# Nanobody substitutions against a fructose-specific PTS component

The target is the bacterial PTS system fructose-specific EIIABC component.

Target sequence: MKISEILLEKCVVADIKGKTKREIITELVEALEKARLIEDVEAVVNVVMEREKLGSTGIGNGVAVPHGKLKNISNIICALGRSPNGVDFDAVDRGPVHIFFLVLAPEDSASLHLKILSRITKILRDQSLRKKVIKLSNTHDIYTSILEEDEKI

Starting nanobody, numbered sequentially along the chain: QVQLVESGGGLVQAGGSLTLSCVASGRIDSTYAMGWFRQAPGKEREFVAAIAWSDGTTNYADSVKGRFTISRDDAKNTVYLQMNSLKPEETAVYYCAAGADLGGTYLPTDYLYWGQGTQVTVSS

Here is the predicted structure of the unmutated complex.
Amino acid sequence: MKISEILLEKCVVADIKGKTKREIITELVEALEKARLIEDVEAVVNVVMEREKLGSTGIGNGVAVPHGKLKNISNIICALGRSPNGVDFDAVDRGPVHIFFLVLAPEDSASLHLKILSRITKILRDQSLRKKVIKLSNTHDIYTSILEEDEKI
Amino acid sequence: QVQLVESGGGLVQAGGSLTLSCVASGRIDSTYAMGWFRQAPGKEREFVAAIAWSDGTTNYADSVKGRFTISRDDAKNTVYLQMNSLKPEETAVYYCAAGADLGGTYLPTDYLYWGQGTQVTVSS
Repeated sequence: MKISEILLEKCVVADIKGKTKREIITELVEALEKARLIEDVEAVVNVVMEREKLGSTGIGNGVAVPHGKLKNISNIICALGRSPNGVDFDAVDRGPVHIFFLVLAPEDSASLHLKILSRITKILRDQSLRKKVIKLSNTHDIYTSILEEDEKI
Repeated sequence: QVQLVESGGGLVQAGGSLTLSCVASGRIDSTYAMGWFRQAPGKEREFVAAIAWSDGTTNYADSVKGRFTISRDDAKNTVYLQMNSLKPEETAVYYCAAGADLGGTYLPTDYLYWGQGTQVTVSS
């Protein structure tokens, strides 16, 4: 499954304003609601926050992959966020997080959910891509950079 | 489908050593990690150690750092856990698992494939 199948450009938030985990996750979920991919922002934020409390999804090197399972969706949906200056997301390396890749999956899709998370992590392991995304000036360039890297793998 | 088979568990005295092995019988996605979890009676399953399949990066629970070593043999599709200076409270069923390489602390829900478990008993 390619990232272009699950990430819409309008679900890319180029300038995350939130300062807390809940605020950041809320911004990402609001982008999905604005795109009509989900209906209840607070309920979805709570699901993702419940997973986040079990263990940080700030995986290091400026990246977080917040995620959760939802009962009322039939396909995996994603949002991408970027904070140019980085924020404290309790990352495992104690560093700031600049790139947030939210993944929401149907409850009965555990295998596909994990494969998508692994694919995202592999793409974002590339230091040159991370540095590029942090510096880009607009949503379109961020989106196309992610899709271009996804094509290489 | 990946099947994971653990071996090497058993009874050991406190301060002793054991090596656990986990053989995978199918293709492991190169972006996955393989690792070890343990579950003592009445406790939640907890992370012990993991190794990234792509580059061999290792992660350990704080409670085992310096005493346990995870390693892999790509040719045999096998992961090893060398456990030294074992403590009685490390008595548990040890499970091999494979799944998403998310870095840092791994939750059991991040793993797709699980072995049947091998009992490790550390006697005082």

All structures and binding effects here are computed predictions, not experimental measurements.

## Trial 1: G104Y/L107R

The starting nanobody is the first baseline. In its CDR3, G104 grazes target V92 and L107 rests against target L54. The binder bearing G104Y/L107R is predicted to underperform the baseline. It has no reliable pose, and either the added bulk or the new charge could be responsible.

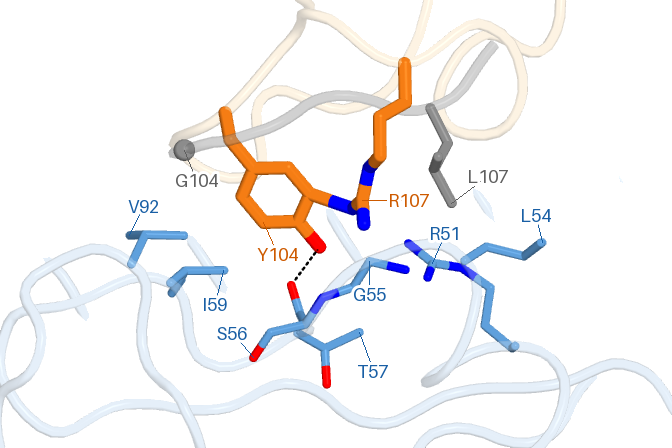
G104Y/L107R, with old side chains in gray, new ones in orange and target residues, including R51, L54 and V92, in blue. Throughout, dashed lines are the polar contacts of just the one model drawn; the text goes by what most predictions agree on, which may be fewer bonds.

## Trial 2: G104L

Leucine replaces the CDR3 glycine beside target V92. The G104L variant shows reduced predicted binding. Its placement is uncertain, but the loop may lack room for a side chain here or need the backbone freedom of glycine.

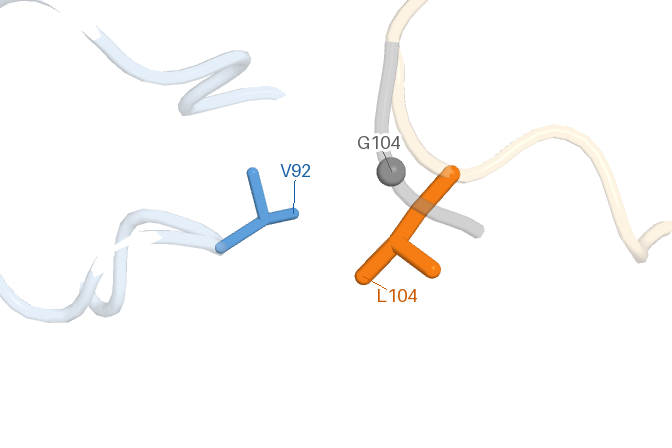
G104L with target V92.

## Trial 3: Y32H/Y111M

Y32 in CDR1 lies against target K115 and S118, while Y111 in CDR3 brushes target L114. With Y32H/Y111M, modelled affinity falls. No dependable pose emerges. Losing a large aromatic side chain at either site could weaken packing, but the effects cannot be separated.

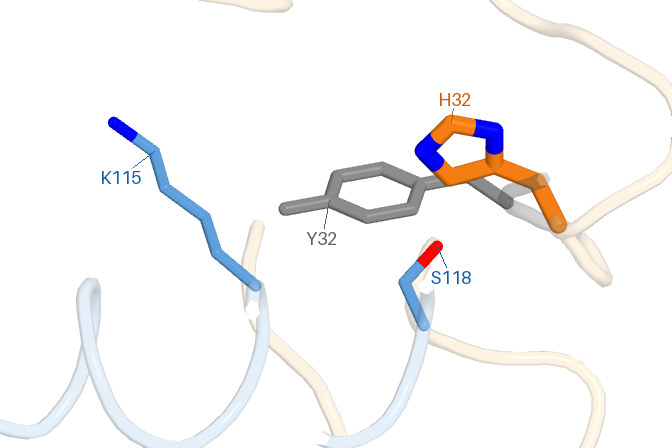
Y32H with target K115 and S118.

## Trial 4: D110F

D110 in CDR3 forms a salt bridge with target R51. With D110F included, the binder is expected to track the baseline closely, and the substitution is not kept.

The pose shifts, and F110 nestles against target T57, I59, V65, H67 and L117. Binder D29 gains a salt bridge to target K115, binder Y32 hydrogen-bonds to target S111, and binder T31 trades target S118 for K115. Binder D101 and L107 lose target R125 and L54, respectively. The new contacts, largely hydrophobic around F110, seem to offset those lost.

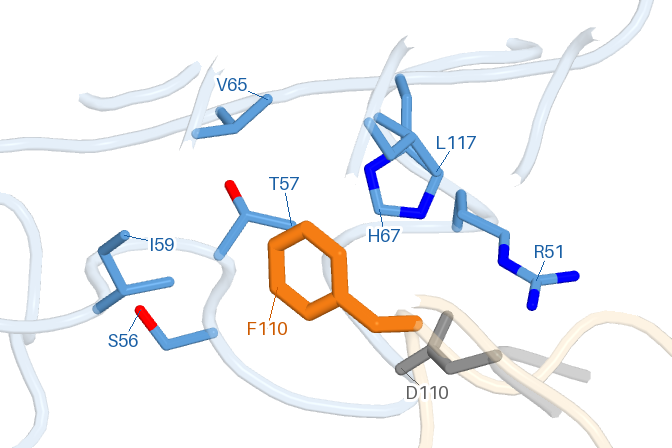
D110F with target R51, T57, I59, V65, H67 and L117.

## Trial 5: A100V/D110G

In CDR3, A100 touches target L114 and D110 pairs with target R51. The computed outcome of A100V/D110G is a less stable complex, with no trustworthy pose. Unlike phenylalanine, glycine offers no packing in exchange for the salt bridge, which may explain the decline, though valine could also crowd its site.

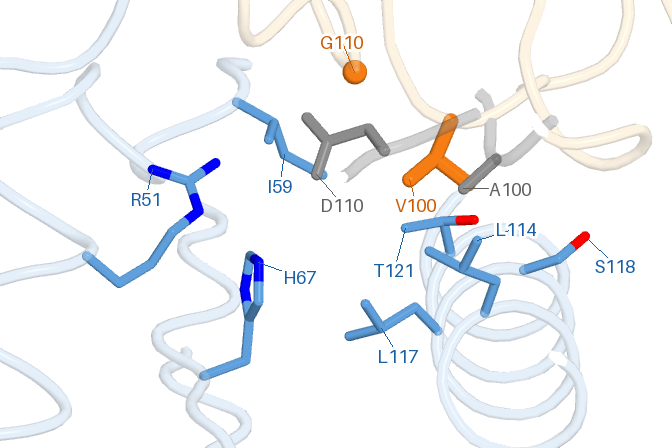
A100V/D110G with target R51, H67, L114 and L117.

## Trial 6: Y32N/G104A

Binder Y32 contacts target K115 and S118, and binder G104 just reaches target V92. The binder bearing Y32N/G104A is predicted to fall short of the baseline. Its contacts are unresolved. Even a methyl group may be unwelcome at 104, but the missing CDR1 ring is an equally plausible cause.

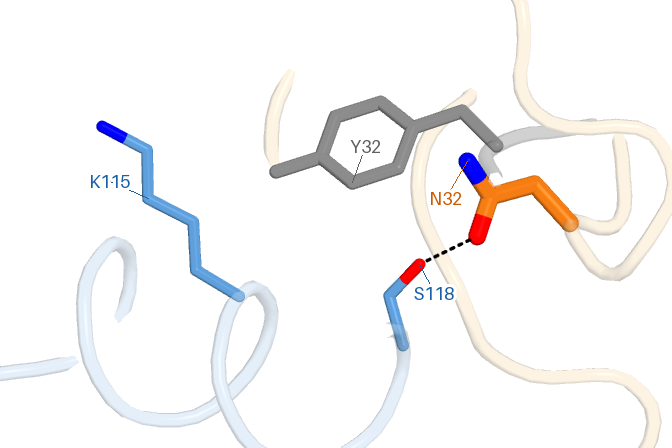
Y32N with target K115 and S118.

## Trial 7: T105V/Y106L

Neither T105 nor Y106 in CDR3 makes lasting contact with the target. The T105V/Y106L variant shows essentially unchanged predicted binding and is not carried forward. The new side chains also stay unengaged, which probably explains the tolerance, although binder D110 gains a hydrogen bond to target H67.

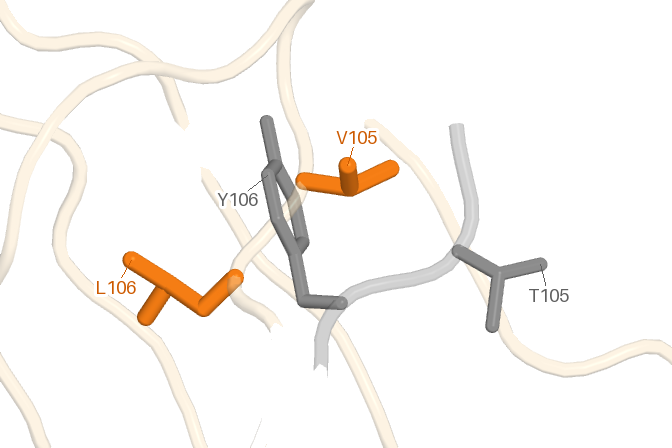
T105V/Y106L, with the old binder laid onto the new pose and no target residue close enough to draw.

## Trial 8: L107D

L107 in CDR3 makes a nonpolar contact with target L54. When the binder is modified through L107D, its computed affinity drops. No pose is well defined. A short, charged side chain probably suits the target leucine poorly, as it is costly to strip of water.

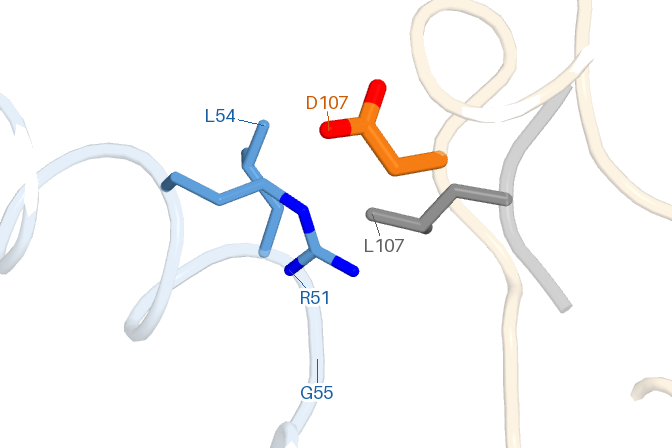
L107D with target R51, L54 and G55.

## Trial 9: Y32F/D101P

Binder Y32 sits on target K115 and S118, and D101 in CDR3 forms a salt bridge with target R125. With Y32F/D101P in place, the binder is expected to underperform the baseline. It cannot be placed reliably. Proline removes the charge and constrains the loop, while phenylalanine lacks the tyrosine hydroxyl, and any of these changes could matter.

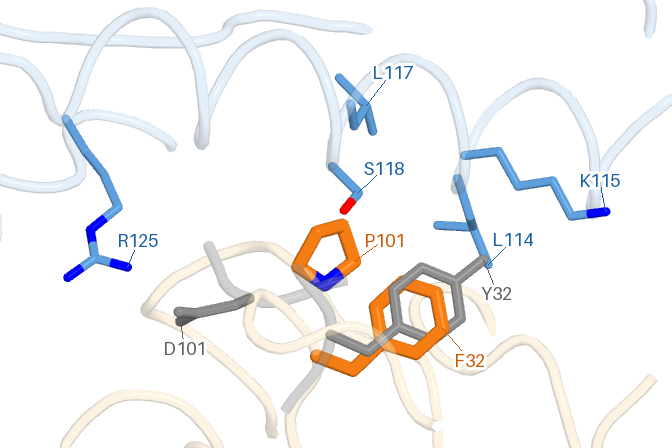
Y32F/D101P with target K115, S118 and R125.

## Trial 10: T31Q/G104V

T31 in CDR1 leans on target S118 and K122, while binder G104 skims target V92. T31Q/G104V destabilizes the modelled complex, so the starting nanobody remains the baseline. The pose is uncertain. The result fits a need for glycine at 104, though the longer glutamine may contribute.

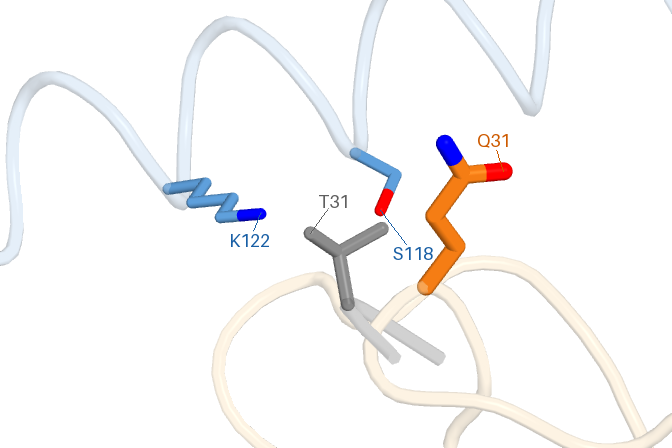
T31Q with target S118 and K122.

## Trial 11: L107Q

Glutamine replaces the CDR3 leucine that rests on target L54. The binder bearing L107Q is predicted to outperform the baseline and takes its place.

Q107 lies against target R51 and L54 and hydrogen-bonds to the L54 backbone. Hydrogen bonds also appear from binder T105 to target R51 and from binder D110 to target H67. Glutamine is longer than aspartate, neutral and able to donate a hydrogen bond, so it probably preserves packing while adding a polar anchor.

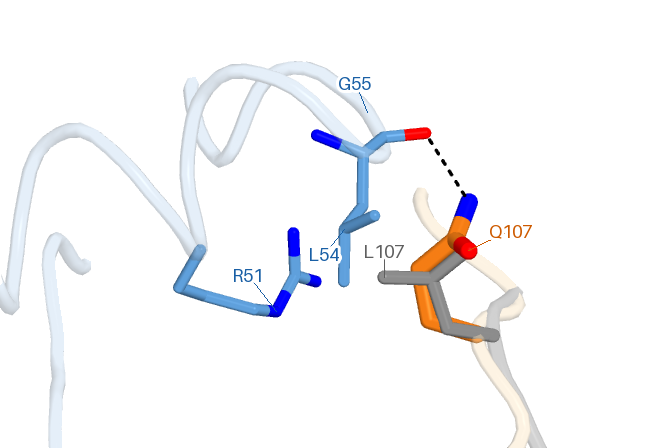
L107Q with target R51, L54 and G55.

## Trial 12: D101W/G104F

In the new baseline, binder D101 has a salt bridge to target R125 and a backbone hydrogen bond to target S118. Binder G104 lightly touches target I59 and V92. The D101W/G104F variant shows sharply reduced predicted binding and no credible pose. The large rings may overcrowd CDR3, and the lost charge could add to the cost.

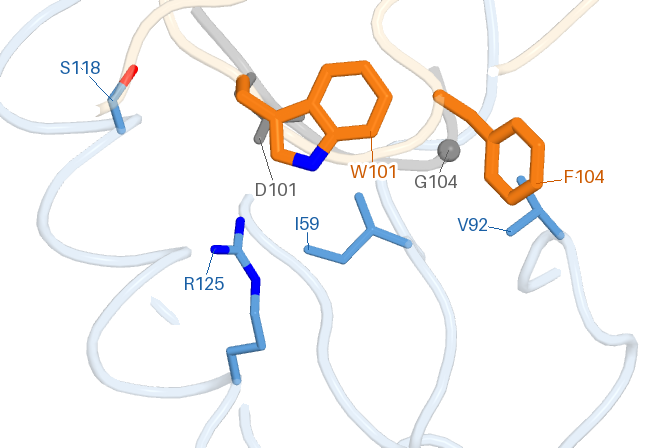
D101W/G104F laid onto the earlier design's pose, with target I59, V92, S118 and R125.

## Trial 13: T105E

T105 in CDR3 now hydrogen-bonds to target R51. With T105E, modelled affinity falls steeply. Glutamate might seem a natural partner for arginine, but no reliable pose supports that pairing. Valine is tolerated in trial 7, albeit on the earlier baseline, so added length and charge are likelier causes than the missing hydroxyl alone.

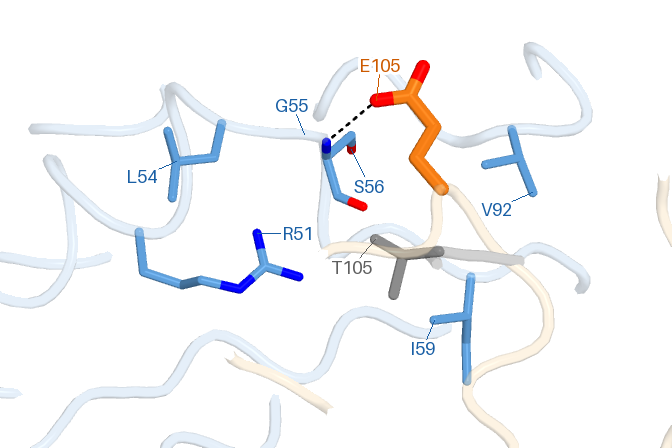
T105E with target R51, G55, S56, I59 and V92.

## Trial 14: Q107P/L112D

In CDR3, Q107 contacts target R51 and L54, including the L54 backbone, and L112 lies against target S111 and L114. With Q107P/L112D included, the binder is expected to outbind the baseline, and both substitutions are carried forward.

The pose shifts. P107 keeps the packing against target R51 and L54 but not the hydrogen bond. D112 forms a salt bridge with target K69, fits against target A110, H113 and L114, and hydrogen-bonds to H113 and the L114 backbone. Binder T31 gains a hydrogen bond to target S118, while binder A100 and Y113 meet target L117 and L114, respectively. Binder D101 loses its salt bridge to target R125, binder L102 leaves target L117, and binder T105 loses its hydrogen bond to target R51.

The polar network around D112 plausibly outweighs these losses, but proline may also help by stiffening the loop, and neither substitution is tested alone.

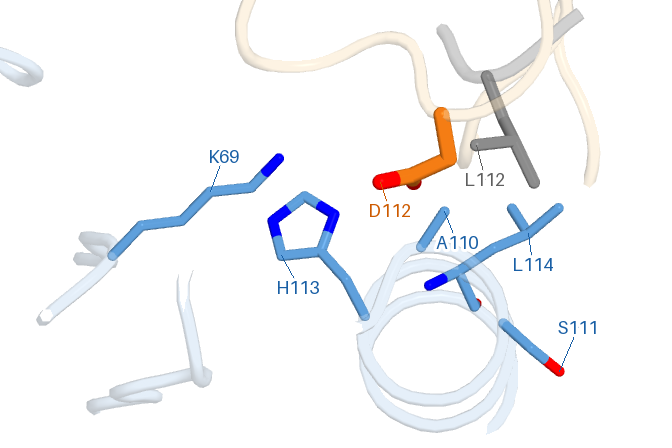
L112D with target K69, A110, S111, H113 and L114.

## Trial 15: Y111F

Y111 in CDR3 has no persistent target contact in this baseline. The computed outcome of Y111F is a more stable complex, and the substitution is kept. F111 makes no lasting contact either, so the contacts do not explain the gain.

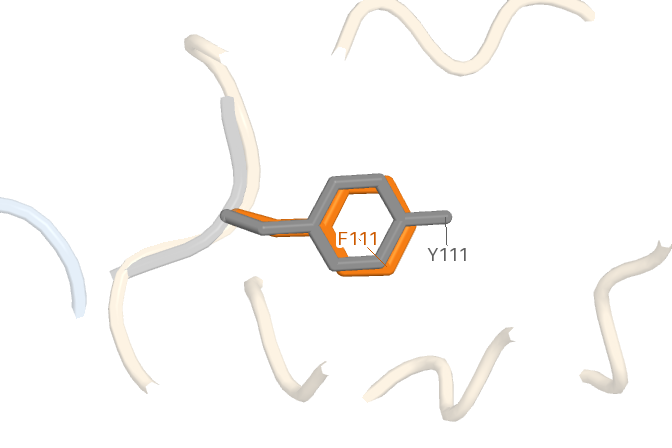
Y111F, with no target residue close enough to draw.

## Final design

The best design carries L107P/Y111F/L112D. It is predicted to bind far better than the starting nanobody, and its interface is modelled with confidence.

Final sequence: QVQLVESGGGLVQAGGSLTLSCVASGRIDSTYAMGWFRQAPGKEREFVAAIAWSDGTTNYADSVKGRFTISRDDAKNTVYLQMNSLKPEETAVYYCAAGADLGGTYPPTDFDYWGQGTQVTVSS

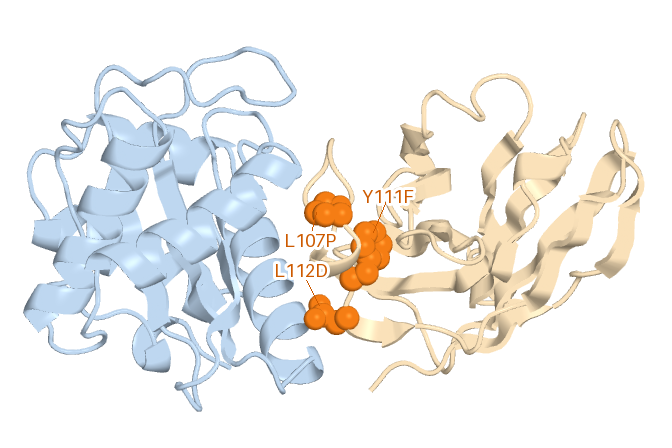
The whole final complex, with the target in pale blue, the binder in pale orange and side chains that differ from the start as orange spheres.

## What this target wants from a binder

The predictions favor a CDR3 with precisely placed acidic side chains: D110 against target R51 and H67, and D112 against target K69 and H113. Phenylalanine at 110 only breaks even. At binder position 107, they favor uncharged glutamine or, together with D112, proline against target R51 and L54. Phenylalanine is preferred over tyrosine at 111, for unclear reasons.

Packing completes the modelled interface. The binder's aromatic Y32 and Y113 cover target L114, and its small A100 meets target L117. Compact, polar threonines suit binder position 31, against target S118 and K122, and position 105, against target G55 and the S56 backbone.

The predictions disfavor acidic residues at binder positions 105 and 107, despite nearby target R51. Every variant replacing binder G104 loses ground, though only leucine is tested alone. Replacing binder Y32 or D101 also looks risky, but that evidence comes entirely from paired substitutions, and the final design does without the salt bridge to target R125.